User: The target is the Immunity MXAN-0049 protein domain-containing protein from Eubacteriales.

Target sequence: MKIWQLDFEVDKYDNLIPEKNFTLDEIRSFNGKKKKWKWKPLPVKRMEPEKNLELSDAPGFFTIPVFSDRALKVLRPIIKNSTEELRLICKEKKYYAINVTKVLDVVDYSKAEYIKFSDGNRIMVFEKYAFRICDELVQNNIFKIIDEPLRRAFVSEKFKNAVEENNLTGFKFRLVWDSEE

Starting binder: DIYKSLFALAKEEYKELKSRAEDLEELIKKGDKNKKKIEKRIKKIKDQMEEYKPLFKPDEESPKEMLRLLMRL

Reply: All the structures and outcomes here are computed predictions, with no experimental measurement behind them.

User: How does the binder fare in the first round, with Lys44Arg and Pro63Tyr?

Reply: The pair is strongly disfavored by the calculation, so the starting binder remains the working design. Arg44 keeps lysine's salt bridge to target Glu127. Pro63 only grazes target Met47, and tyrosine finds no stable partner. Elsewhere, binder Tyr3 and Leu67 lose their packing on target Ile17 and Val10, respectively, which may contribute.

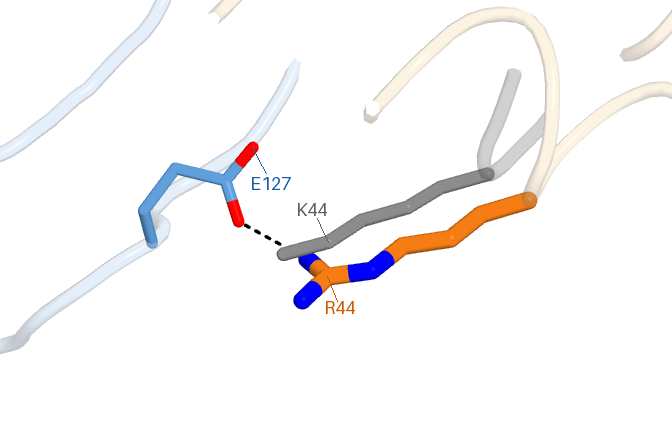
Lys44Arg beside target Glu127, with the old side chain in gray, the new one in orange and the target in blue. In every panel, a dashed line is a polar contact in that particular model; the discussion ignores those that don't recur across predictions.

User: What about Leu70Phe with Met71Ser, in the third helix?

Reply: This comes out ahead in the prediction and becomes the working design. Where Leu70 only brushes target Thr63, Phe70 packs against target Phe62 and Thr63, and its backbone hydrogen-bonds to target Arg152. Ser71 gives up methionine's packing on target Phe8 and its backbone bond to Arg152. The aromatic ring plausibly fills this patch better, though neither substitution is tested alone.

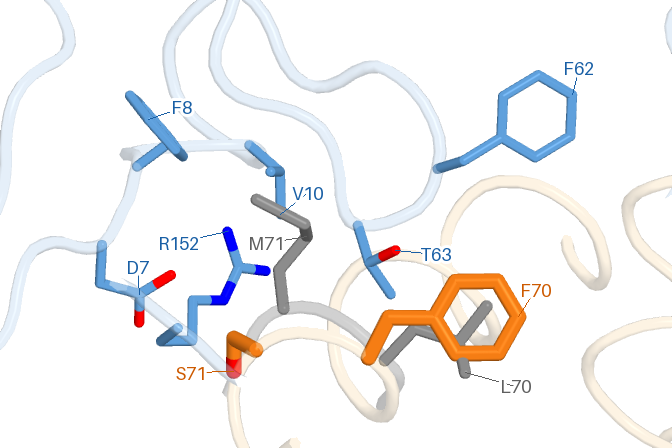
Leu70Phe and Met71Ser near target Phe8, Phe62, Thr63 and Arg152.

User: And Lys37Met with Leu67Ala?

Reply: They come out far behind and are dropped. In the second helix, Met37 still touches target Ile115 and reaches Glu127, but lacks lysine's hydrogen bond to the backbone of target Tyr114. In the third, Leu67 lies against target Val10, Asn15, Met47, Gly60 and Phe62, of which alanine keeps only Met47. The salt bridge from binder Glu13 to target Arg151 also goes, so several losses could be responsible.

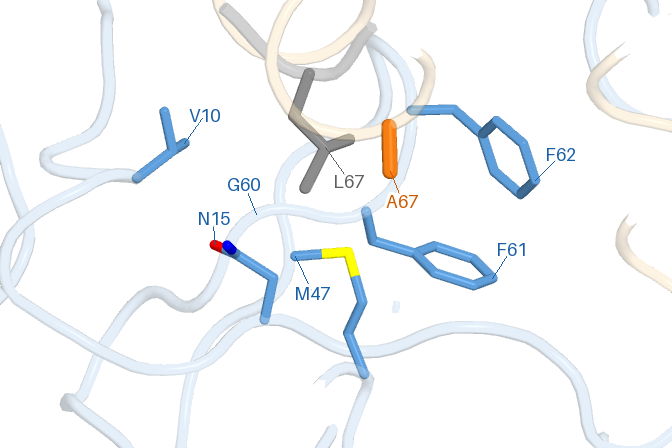
Leu67Ala among target Val10, Asn15, Met47 and Phe62.

User: What if Lys37Met is paired with Leu73Ile?

Reply: The calculation disfavors this too, though less heavily. Ile73, at the binder's tail, rests against target Arg151, which leucine only skims. Met37 again loses the bond to target Tyr114, and binder Lys64 stops packing against target Glu48. Methionine's side chain cannot donate a hydrogen bond, a possible cost in both rounds.

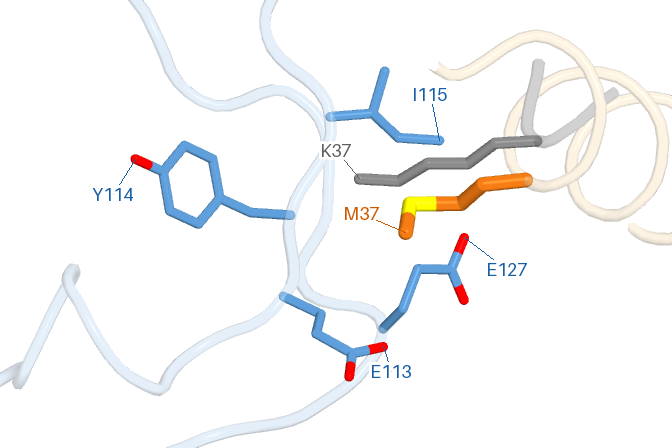
Lys37Met beside target Tyr114, Ile115 and Glu127.

User: How do Leu67Trp and Ser71Tyr do?

Reply: They fall far behind the working design. Trp67 keeps target Met47, Gly60 and Phe62 and adds Phe61, but leaves Val10 and Asn15. Tyr71 reaches target Val10 and hydrogen-bonds to the backbones of Phe61 and Phe62, where serine has little contact of any kind. These gains do not explain the result, although two bulky rings a helical turn apart may be hard to accommodate.

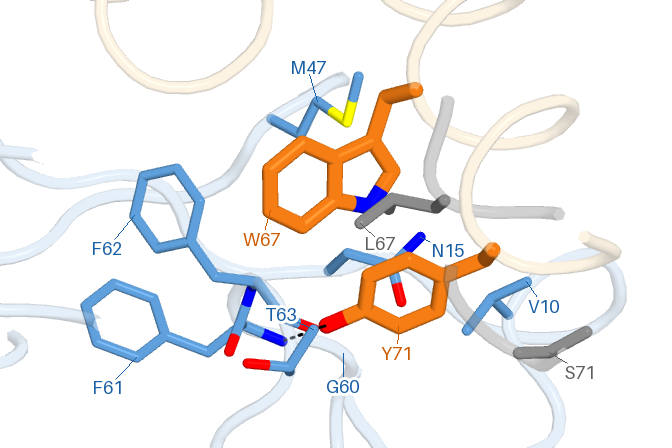
Leu67Trp and Ser71Tyr near target Val10, Met47, Phe61 and Phe62, with the old binder laid onto the new pose.

User: What happens with Ser5Thr and Arg41Leu?

Reply: The pair is disfavored and set aside. In the first helix, Thr5 keeps serine's hydrogen bond to the backbone of target Phe22 and adds packing on Phe22 and Thr23. In the second, Arg41 lies across target Ile115 and Val125 and forms a salt bridge with Glu127, whereas leucine hardly reaches this surface. Binder Lys44 also loses its bridge to Glu127, and binder Lys37 leaves its own partners to form one. The disturbed charge network probably outweighs the added packing.

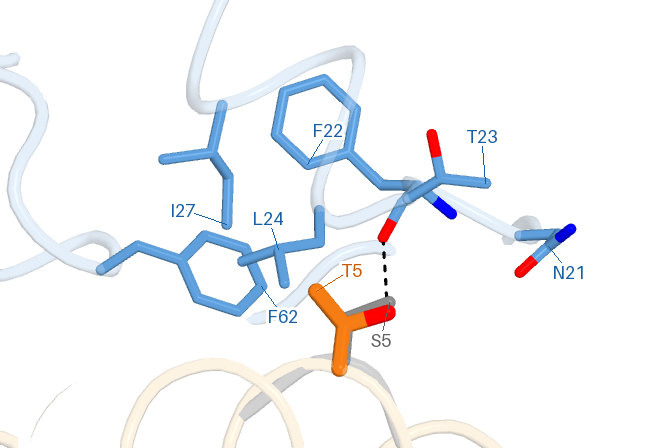
Ser5Thr beside target Phe22, Thr23 and Phe62.

User: And Leu67Thr with Phe70Trp?

Reply: The prediction puts them behind by a wide margin. Of leucine's target partners, Thr67 keeps only Val10. Trp70 stays on target Thr63 but loses Phe62 and the backbone bond to Arg152. Both positions thus let go of target Phe62, and that loss of hydrophobic packing may be part of the cost.

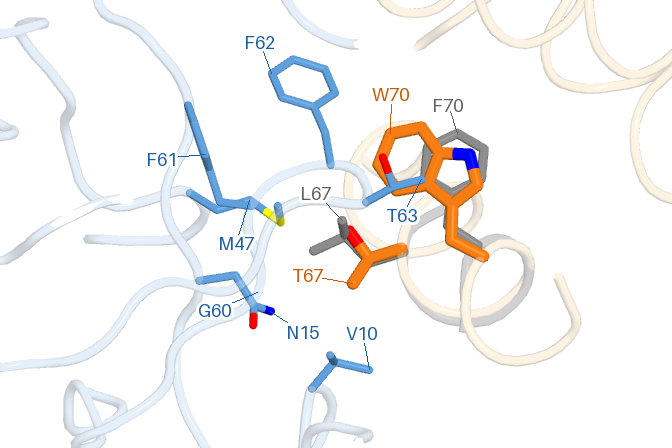
Leu67Thr and Phe70Trp near target Val10, Met47, Phe62 and Thr63.

User: What does Ile2Ser with Leu67Ala give?

Reply: This pair is favored by the calculation, and both substitutions join the working design. Near the binder's N-terminus, Ser2 trades isoleucine's packing on target Ile17 for a hydrogen bond to target Lys45. Ala67 retains only target Val10 and Met47. Binder Leu6 now meets Ile17 and binder Lys64 bonds to the backbone of target Asp11, while binder Phe70 loses its contacts with target Thr63 and Arg152. Since Leu67Ala comes out far behind alongside Lys37Met, its partner substitution matters, and here the smaller side chains may let the binder settle differently.

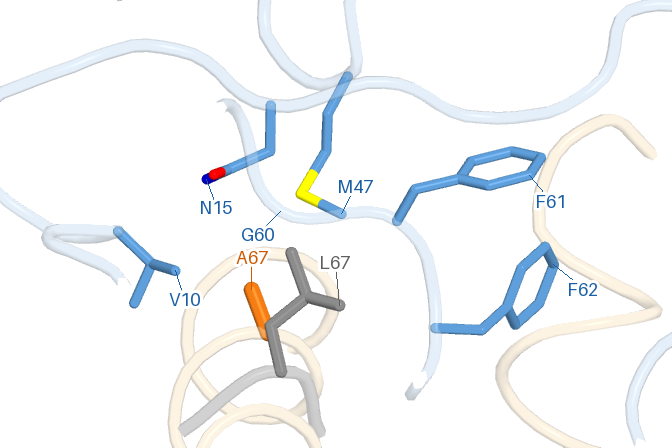
Leu67Ala with target Val10, Asn15, Met47 and Phe62 around it.

User: How about Arg20Glu and Arg41Tyr?

Reply: They are heavily disfavored. In the first helix, Arg20 lies against target Phe117 and Met124 and hydrogen-bonds to the Met124 backbone. Glutamate keeps Phe117 but turns to target Ser118, whose backbone loses its bond to binder Asp23. Tyr41 makes no lasting contact, giving up arginine's packing and its bridge to target Glu127. Any relief from removing a positive charge near target Arg151 appears too small to cover these losses.

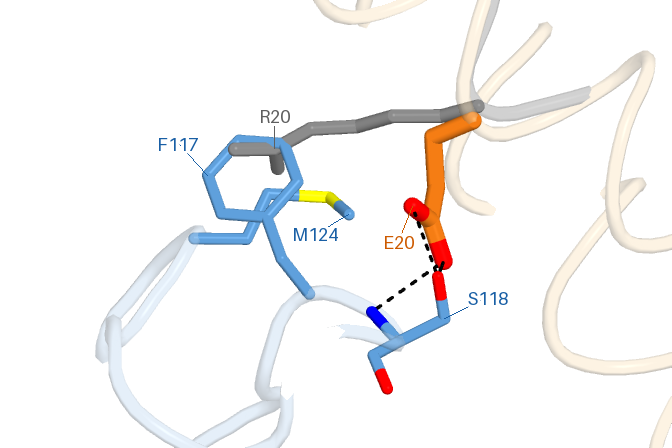
Arg20Glu near target Phe117, Ser118 and Met124, with the old binder laid onto the new pose.

User: What of Ala8His with Leu73Gln?

Reply: This round comes out far behind. Ala8, in the first helix, sits against target Leu24, while histidine finds no steady contact. In the working design, Leu73 now packs against target Thr63 and Arg151, and glutamine loses both, retaining only a backbone bond to target Arg152. More polar side chains seem a poor trade at one or both sites.

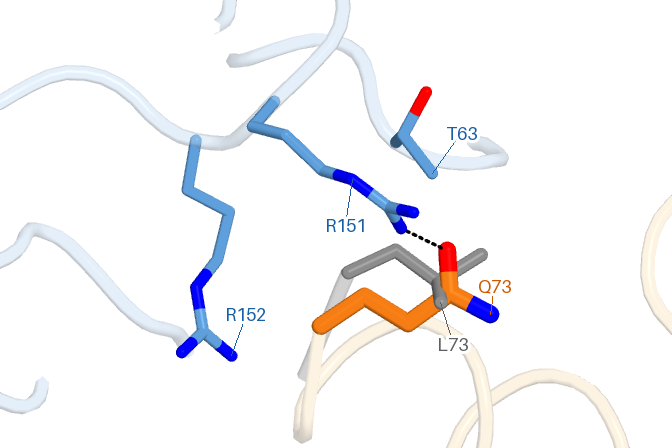
Leu73Gln beside target Thr63, Arg151 and Arg152.

User: And Leu9Phe with Ile38Lys?

Reply: The prediction is about level, so the working design stays as it is. Phe9 keeps leucine's contacts with target Leu24 and Phe62 and adds Ile27 and Thr63. Binder position 38 has no consistent target contact with either side chain. The largely hydrophobic patch seems to have room for a ring, without evident benefit.

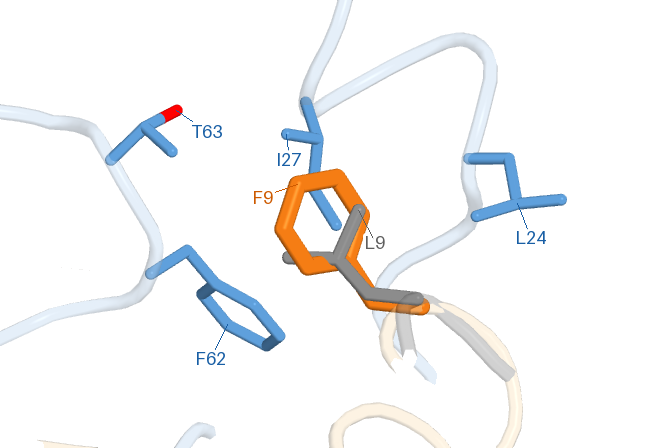
Leu9Phe among target Leu24, Ile27, Phe62 and Thr63.

User: How do Asn34Gln and Leu73Ile fare?

Reply: The calculation strongly disfavors them. Beforehand, the binder's loop residue Asn34 makes no stable target contact, while Leu73 engages target Thr63, Arg151 and Arg152. The variant cannot be placed reliably on the target, so there are no new contacts to explain the drop.

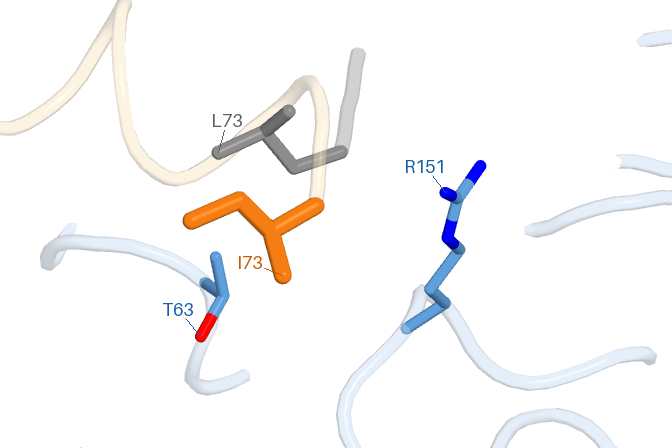
Leu73Ile with target Thr63 and Arg151.

User: What about Leu73Ile together with Arg20Glu?

Reply: That combination also lands far behind. Glu20 touches target Met124 but loses arginine's bond to its backbone and the packing on target Phe117, and binder Asp23 comes away from target Ser118. Ile73 keeps target Thr63 but no longer packs against Arg151, and its backbone bond moves from target Arg152 to Arg151. Both rounds with Arg20Glu disturb Asp23, suggesting that a second acid so close by suits this site poorly.

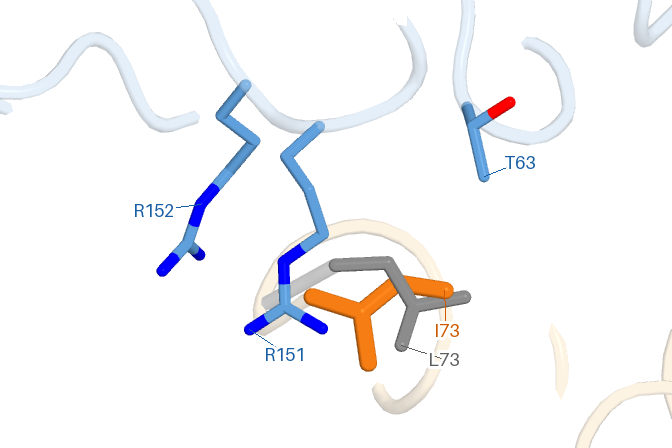
Leu73Ile near target Thr63, Arg151 and Arg152.

User: And Glu12Lys with Arg72Ala?

Reply: They are neither favored nor disfavored, and are not carried forward. Lys12 still rests on target Leu24, but replaces glutamate's salt bridge to target Arg28 with packing that brings like charges together. Ala72 preserves the hydrogen bond to target Arg152, which comes from the binder's backbone. Neither original side chain appears essential.

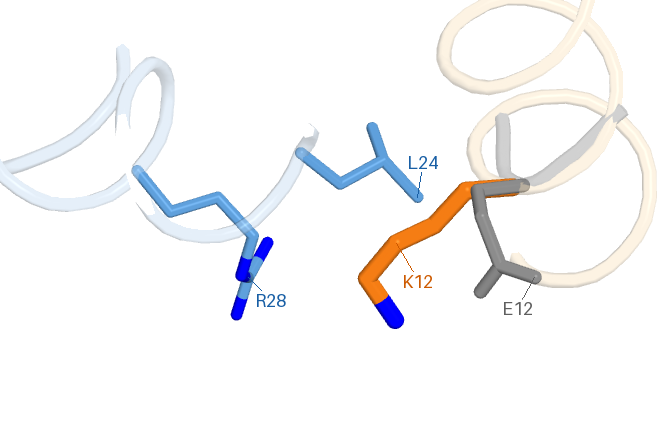
Glu12Lys beside target Leu24 and Arg28.

User: What happens with Leu9His and Lys37Leu?

Reply: They come out far behind in the prediction. His9 keeps target Phe62 and gains Ile27 and Thr63, but loses Leu24 and puts a polar ring on a mostly hydrophobic surface. Leu37, like methionine, touches target Ile115 and Glu127 without lysine's bond to Tyr114. Either substitution could account for the drop.

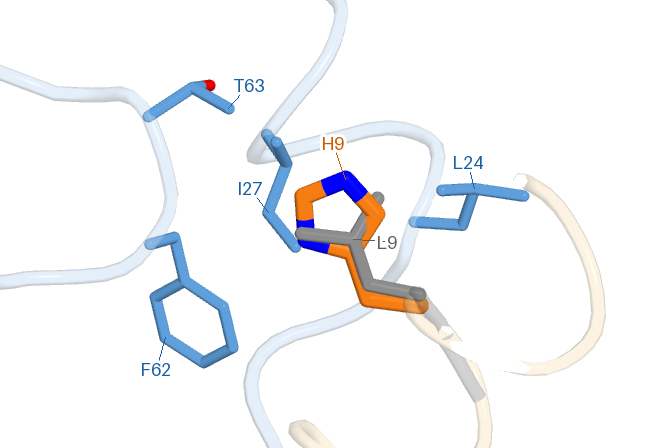
Leu9His among target Leu24, Ile27, Phe62 and Thr63.

User: Which design is best overall?

Reply: It is the working design from round eight, carrying Ile2Ser, Leu67Ala, Leu70Phe and Met71Ser. It comes out far ahead of the starting binder, and its interface is predicted with confidence.

Final binder: DSYKSLFALAKEEYKELKSRAEDLEELIKKGDKNKKKIEKRIKKIKDQMEEYKPLFKPDEESPKEMARLFSRL

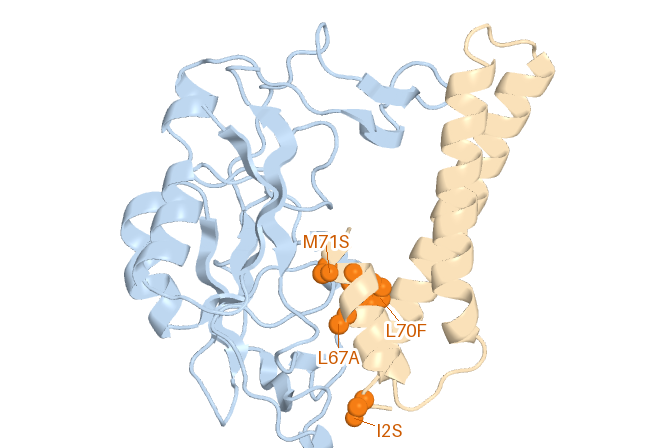
The whole final complex, with the target in pale blue, the binder in pale orange and the side chains that differ from the start as orange spheres.

User: What does this target want from a binder?

Reply: Because the substitutions come in pairs, preferences at single positions are inferences. The predictions favor nonpolar side chains around target Leu24, Phe62 and Thr63: on the binder, alanine at 8, leucine or phenylalanine at 9, phenylalanine at 70 and leucine at 73. They also favor small residues in particular combinations, namely binder Ser71 with Phe70, and Ala67 with a Ser2 that bonds to target Lys45.

Along the target's strands, they favor long, positive hydrogen-bond donors: binder Arg20 and Lys37 for the backbones of target Met124 and Tyr114, and binder Arg41 and Lys44 for target Glu127. Binder positions 12, 38 and 72 look more tolerant.

The predictions weigh against designs with an acid at binder position 20, uncharged replacements at 37 or 41, histidine at 8 or 9, isoleucine or glutamine at 73, or tryptophan or tyrosine at the third-helix sites tried. Added contact alone does not put a design ahead.